The target was a carboxypeptidase regulatory-like domain-containing protein from Flavobacterium.

Target sequence: MFSFLFLSAEKTYSQTKTLLGIVSDSLNTPLENANVLAKSLTEKPAIKFAIADNKGRFKIELQKGVPYEISVSYIGYKEQIFKLDGISCPENLNFKL

Starting minibinder: SRKEILMKMILKAGVKLGKKITDDFIKEAAEQVGFDAEEMVKYYKKNKKKFDKILEEYKKALQ

Folding the sequences together gives this model.
Amino acid sequence: MFSFLFLSAEKTYSQTKTLLGIVSDSLNTPLENANVLAKSLTEKPAIKFAIADNKGRFKIELQKGVPYEISVSYIGYKEQIFKLDGISCPENLNFKL
Amino acid sequence: SRKEILMKMILKAGVKLGKKITDDFIKEAAEQVGFDAEEMVKYYKKNKKKFDKILEEYKKALQ
């Protein structure tokens, strides 16, 4: 199983992983419709998109091994930026605006 | 509406990247959040004057 996945990954260069998280304010109120943008920090940048649901939850598919700049924004709040180096692969990342 | 929220996010992303808002750009974004790609392109085109104004507002905000 381990080796089979390894061989498959070498033939496809666009393996992805899912990043989950919650966007909330300082009172832990979920921020529905908060924008989550992930800009790849590569020679040809691309952006991945997510919108927080009514519980402030977002899900975004990122390329494995690629560094990203995550931008989380909501109207009336200061934008937060977080950088993923592509080596640390967190499954969850929460934002408090 | 969720379509409008997504469209505004797509326009903002295009400005941040310095990219034109093409059909393919819209389709890629829609698919990422589970919206119908063809419907989002039609929505943009049906409301093009509105979204062109919003796009110009985002461009000005970056200056």

Every verdict on binding comes from a predicted interface score, and the structures too were computed rather than measured.

## Variant 1: K19M

K19M ranked lower than the starting design, which remained the parent. The binder's Lys19 sat in a loop and only grazed target Pro45. With methionine there, the binder could not be placed with confidence, and so marginal a contact does not explain why.

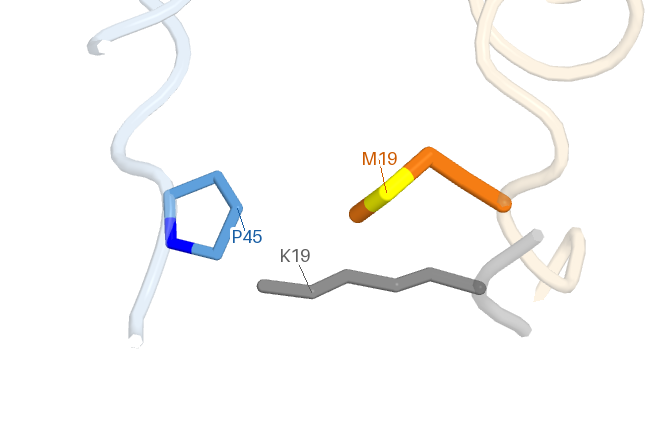
K19M beside target Pro45, with the old side chain in gray, the new one in orange and the target in blue. These views use one predicted model apiece and draw its polar contacts as dashes; a bond that most other predictions lack is treated as absent in the text.

## Variant 2: I5N, M9I, K19W and Q32W

Together, I5N, M9I, K19W and Q32W were computed to be unfavorable, and none was kept. On the parent's first helix, Ile5 lay against target Asn33 and Ile51, while Met9 reached across the target's strands. Binder Lys19 skimmed target Pro45, and Gln32, on the second helix, hydrogen-bonded to the backbone of target Phe49. The variant gave no reliable complex, and the blame cannot be assigned to any one edit.

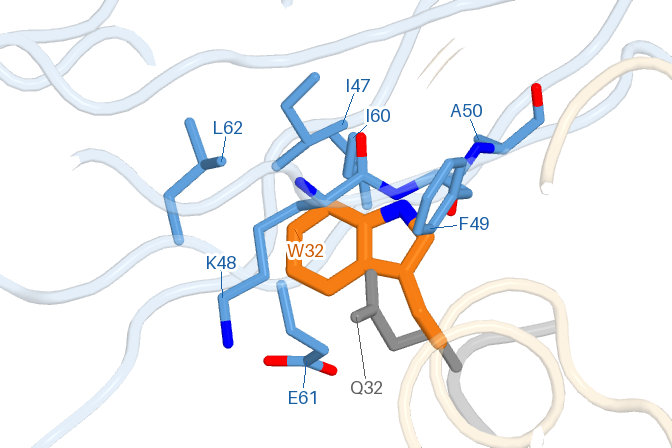
Q32W, with the variant overlaid on the parent's pose, among target residues including Ile47, Lys48, Phe49 and Ala50.

## Variant 3: M9I

Predicted binding was weaker with M9I alone, so methionine stayed. Binder Met9 had touched target Asn35, Leu37, Phe49, Ala50 and Ile51, whereas the isoleucine variant's placement was uncertain. Both side chains are hydrophobic, but isoleucine is shorter and branches next to the backbone, so it probably could not follow this surface as a flexible methionine did.

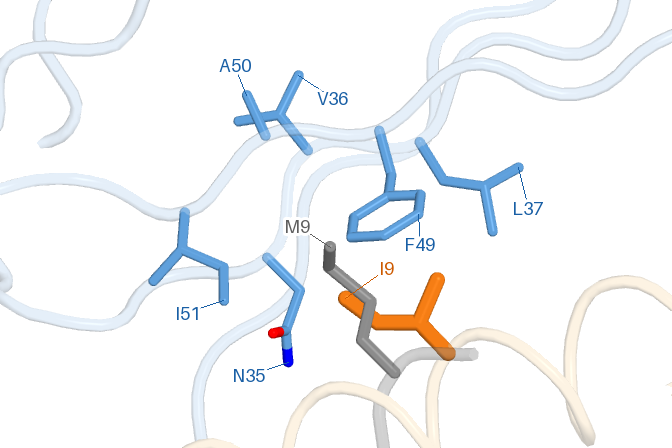
M9I with target Asn35, Val36, Leu37, Phe49, Ala50 and Ile51.

## Variant 4: F25N and V33F

The pair F25N and V33F ranked about level with the parent and was not adopted. On the binder's second helix, Val33 had touched only target Phe49, and Phe33 extended to Ala50 and Ile51 as well. However, Asn25 lost Phe25's faint contact with target Phe49, while binder Leu6 and Ala29 came away from target Ile51 and Phe49, respectively. The gains and losses may simply have cancelled.

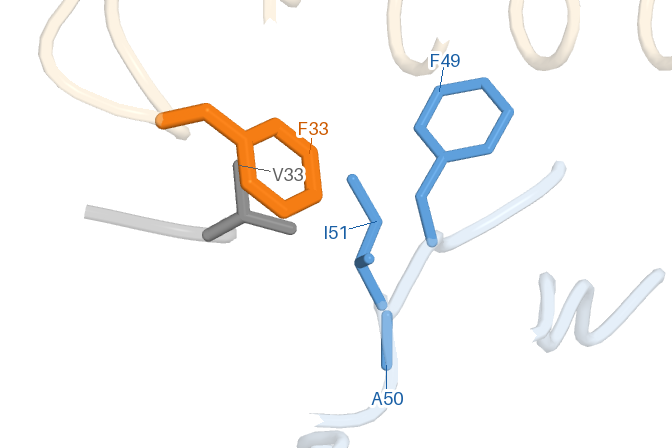
V33F with target Phe49, Ala50 and Ile51.

## Variant 5: Q32W

On its own, Q32W was inferior by the score and was dropped. The binder's Gln32 had rested against target Lys48 and Phe49 and hydrogen-bonded to the latter's backbone. No dependable pose emerged with tryptophan. A slender amide is a good partner for exposed strand backbone, and a bulky indole probably could not reproduce that geometry.

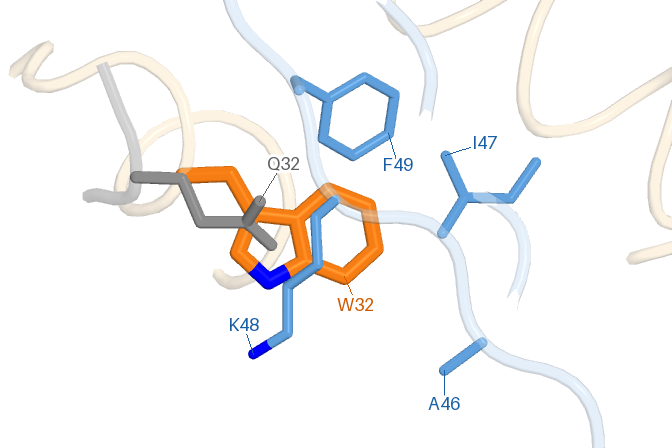
Q32W superimposed on the parent's pose, with target Ala46, Ile47, Lys48 and Phe49.

## Variant 6: A13F

A13F was expected to hurt binding, and the parent stood. Ala13, on the binder's first helix, fitted against target Ile47 and Phe49. Where a methyl group already reaches the target, there may be little room for a phenyl ring. Crowding is only an inference, since the variant's position on the target was unresolved.

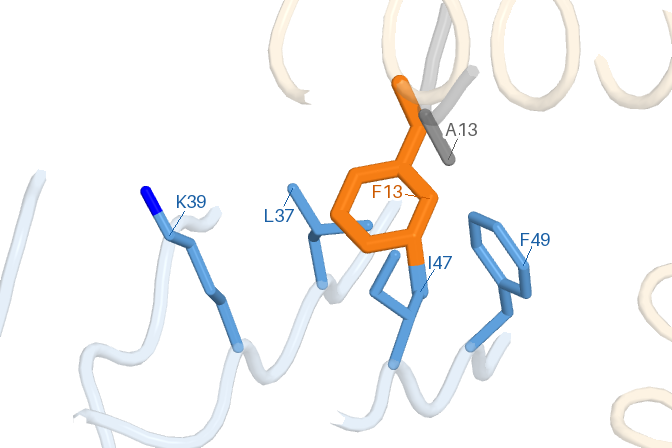
A13F with target Leu37, Lys39, Ile47 and Phe49.

## Variant 7: K12E

The charge reversal K12E ranked lower and was set aside. Lys12, on the binder's first helix, had only brushed target Asn35 and Ser73, and the glutamate variant had no trustworthy placement. Those light contacts explain little, although a carboxylate might be unwelcome in the neighborhood of target Glu79.

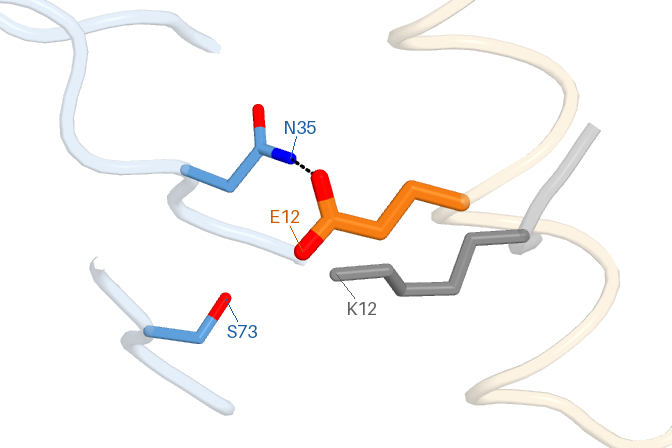
K12E with target Asn35 and Ser73.

## Variant 8: K12Y and Q32Y

Combining K12Y with Q32Y left predicted binding essentially unchanged, so the parent was retained. Binder Tyr12 did much more than the lysine had, lying against target Asn35, Leu37, Ser71, Ser73 and Glu79 and hydrogen-bonding to Glu79. Binder Tyr32 still touched target Phe49 but gave up the backbone hydrogen bond and the contact with Lys48.

The whole binder also shifted. Its Lys16 gained a salt bridge to target Glu69, and its Tyr58 reached target Asn35 and Ile75, while its Leu6, Met9 and Ala13 parted from target Ile51, Leu37 and Ile47, respectively. The new interactions seem to have roughly paid for the lost ones.

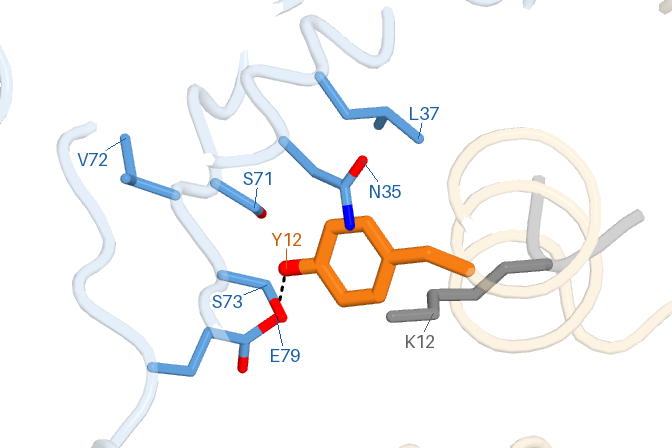
K12Y with target Asn35, Leu37, Ser71, Val72, Ser73 and Glu79.

## Variant 9: Q32L

Q32L was computed to be unfavorable and went no further. Leucine is close to glutamine in size, but its side chain cannot make binder Gln32's hydrogen bond to the backbone of target Phe49. Although the modelled complex was too uncertain to read, the result suggests that losing this bond was costly unless something compensated, as may have happened in the double tyrosine variant.

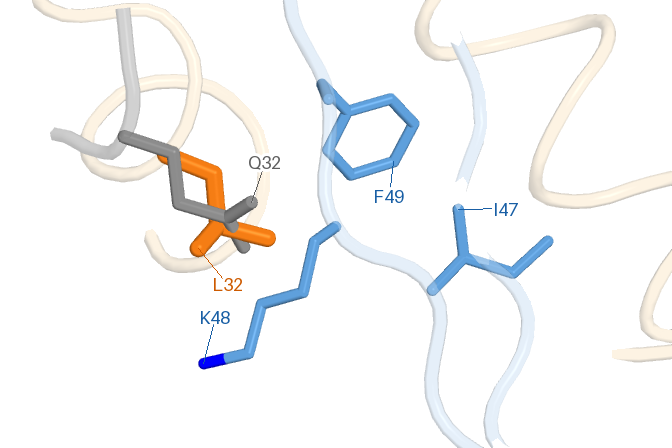
Q32L laid over the parent's pose, with target Ile47, Lys48 and Phe49.

## Variant 10: L6K

With L6K, predicted binding was weaker, and leucine was kept. Leu6, on the binder's first helix, had made a hydrophobic contact with target Ile51, while the lysine variant found no convincing pose. A charged group was probably a poor match for this nonpolar spot.

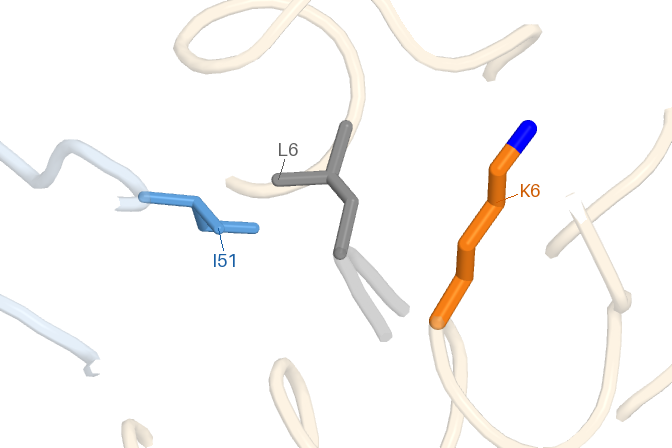
L6K beside target Ile51.

## Variant 11: K19I

K19I ranked higher, and this variant became the parent. Where binder Lys19 had grazed target Pro45, Ile19 made no persistent contact with the target, so the interface does not account for the gain. An effect on the loop's conformation is possible. Hydrophobicity alone is an unlikely reason, because methionine here had ranked lower.

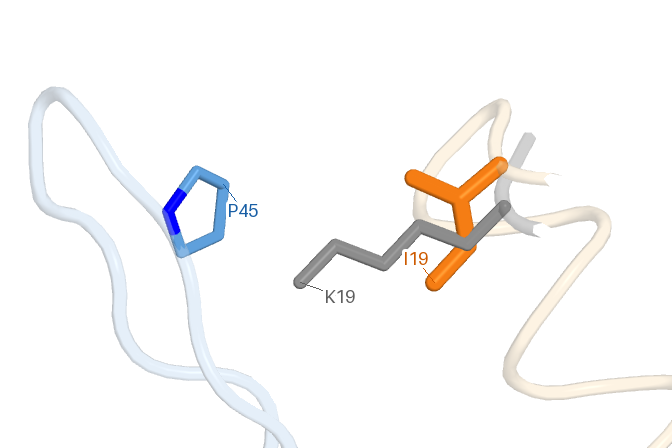
K19I beside target Pro45.

## Variant 12: G14A

Added to the new parent, G14A was far superior by the score and was carried forward. Neither glycine nor alanine at this position in the first helix had a lasting target contact, though binder Lys16 now leaned on target Ile47. Alanine favors a helix much more than glycine does, so the edit plausibly steadied the stretch that presents binder Ala13, Lys16 and Leu17.

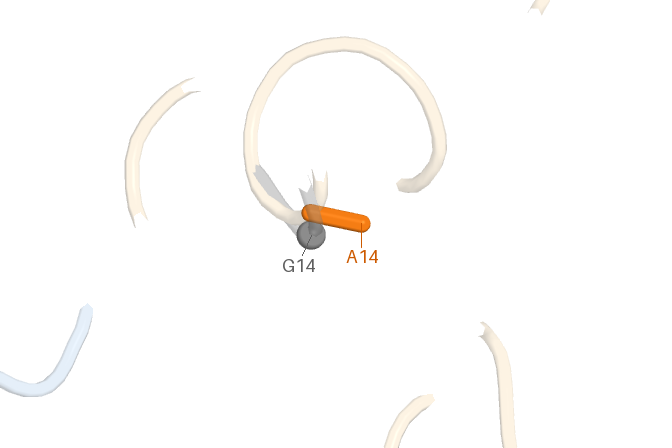
G14A, with no target residue near enough to be drawn.

## Variant 13: R2I and L17I

Predicted binding became much weaker with R2I and L17I, and both were discarded. At opposite ends of the parent's first helix, Arg2 had hydrogen-bonded to target Asn33 and Leu17 had nestled against target Pro45 and Ile47. An isoleucine side chain cannot make that bond, and its branching may fit poorly where leucine sat. The variant could not be reliably positioned, and either edit or both could be responsible.

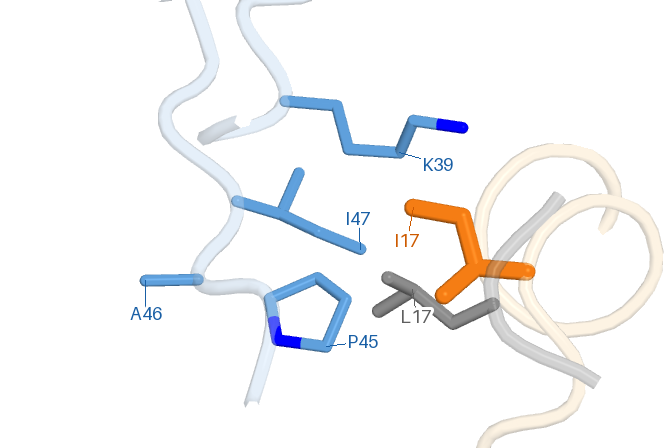
L17I with target Lys39, Pro45, Ala46 and Ile47.

## Variant 14: K12R

K12R ranked far lower and was rejected. In this parent, binder Lys12 lay against target Leu37, whereas Arg12 merely skimmed target Ser73. Binder Met9 and Lys16 also lost target Leu37, and binder Ala13 moved from target Ile47 to Leu37. Binder Phe25 gained packing against target Phe49, and binder Gln32 a hydrogen bond to the backbone of target Ile47, but these apparently did not compensate. Since the charge was preserved, disturbed packing around target Leu37 is the likelier cause.

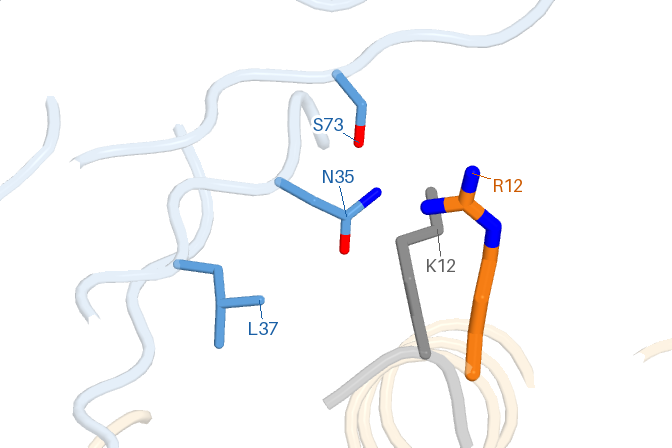
K12R with target Asn35, Leu37 and Ser73.

## Variant 15: K16R and L62N

K16R and L62N together were expected to help, and both entered the parent. On the binder's first helix, Arg16 kept the salt bridge to target Glu79 but lost the lysine's packing against target Leu37 and Ile47. Position 62, on the third helix, had no regular target contact before or after. The guanidinium may pair better with the carboxylate, or a polar residue may suit the binder's end; the two edits were not tested separately.

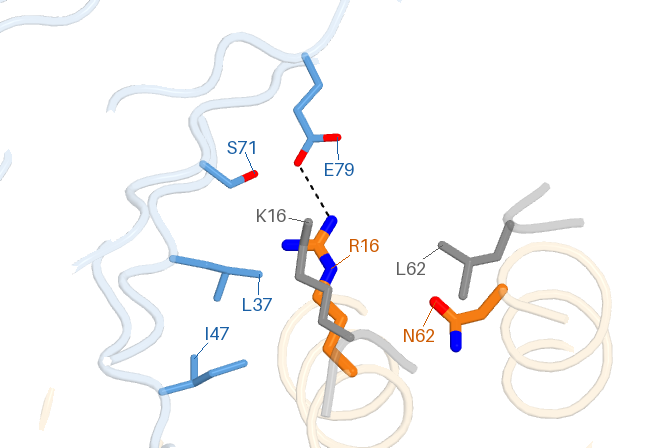
The K16R and L62N variant, with target Leu37, Ile47, Ser71 and Glu79.

## Variant 16: I19K, K20P, E38D and M40Q

With I19K, K20P, E38D and M40Q, predicted binding was stronger, and all were kept. The restored binder Lys19 again brushed target Pro45. Neighboring position 20 in the loop, and positions 38 and 40 on the third helix, made no sustained target contact in either design. Elsewhere, binder Phe35 settled against target Ile51. Proline may have stiffened the loop, but no single edit can be credited, and Ile19 was evidently dispensable in this setting.

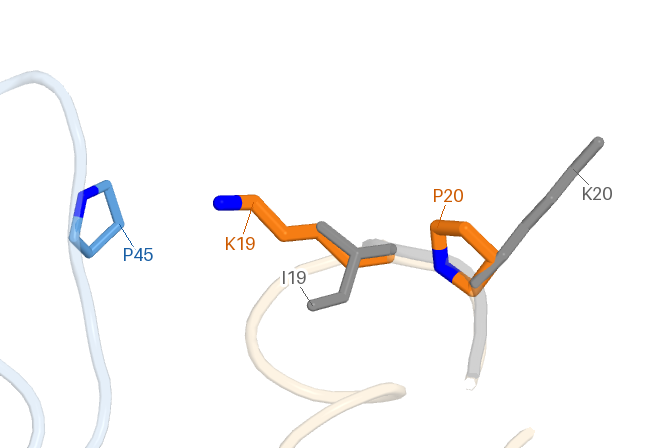
I19K and K20P, with target Pro45.

## The final design

Variant 16 was the best overall and ranked far higher than the start, with a confidently predicted interface. It carried G14A, K16R, K20P, E38D, M40Q and L62N.

Final sequence: SRKEILMKMILKAAVRLGKPITDDFIKEAAEQVGFDADEQVKYYKKNKKKFDKILEEYKKANQ

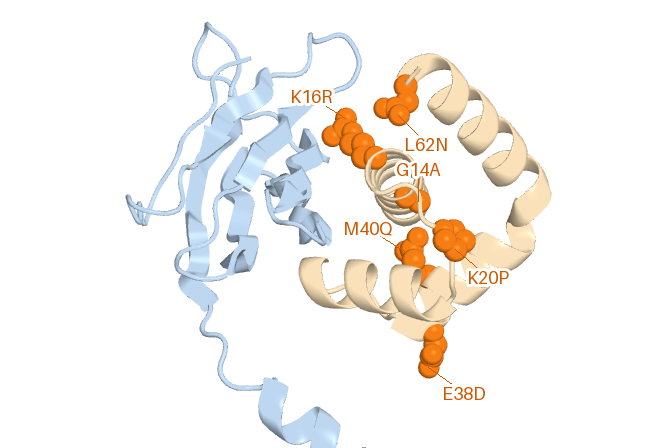
The final complex, with the target in pale blue, the binder in pale orange and side chains that differ from the start as orange spheres.

## What the target wants

The predictions favored a close hydrophobic fit over the target's strands. In the final model, binder Met9, Ile10, Ala13, Phe25, Ala29 and Val33 surrounded target Phe49, while binder Leu6, Met9, Val33 and Phe35 covered target Ile51. Toward the ends of the first helix, Ile5 met target Asn33, and Leu17 met target Pro45, Ala46 and Ile47. The preferred side chains were nonpolar at binder position 6, long and flexible at 9, and small at 13.

Polar anchors completed the site. Binder Gln32 hydrogen-bonded to the backbone of target Phe49, and binder Arg16 formed a salt bridge with target Glu79 and a hydrogen bond with Ser71.

The predictions argued against lysine at binder position 6, isoleucine at 9, glutamate or arginine at 12, phenylalanine at 13, methionine at 19, leucine or tryptophan at 32, and isoleucines at 2 and 17 together. They favored keeping the central contacts and refining the scaffold behind them, most clearly by replacing the helical glycine at 14 with alanine.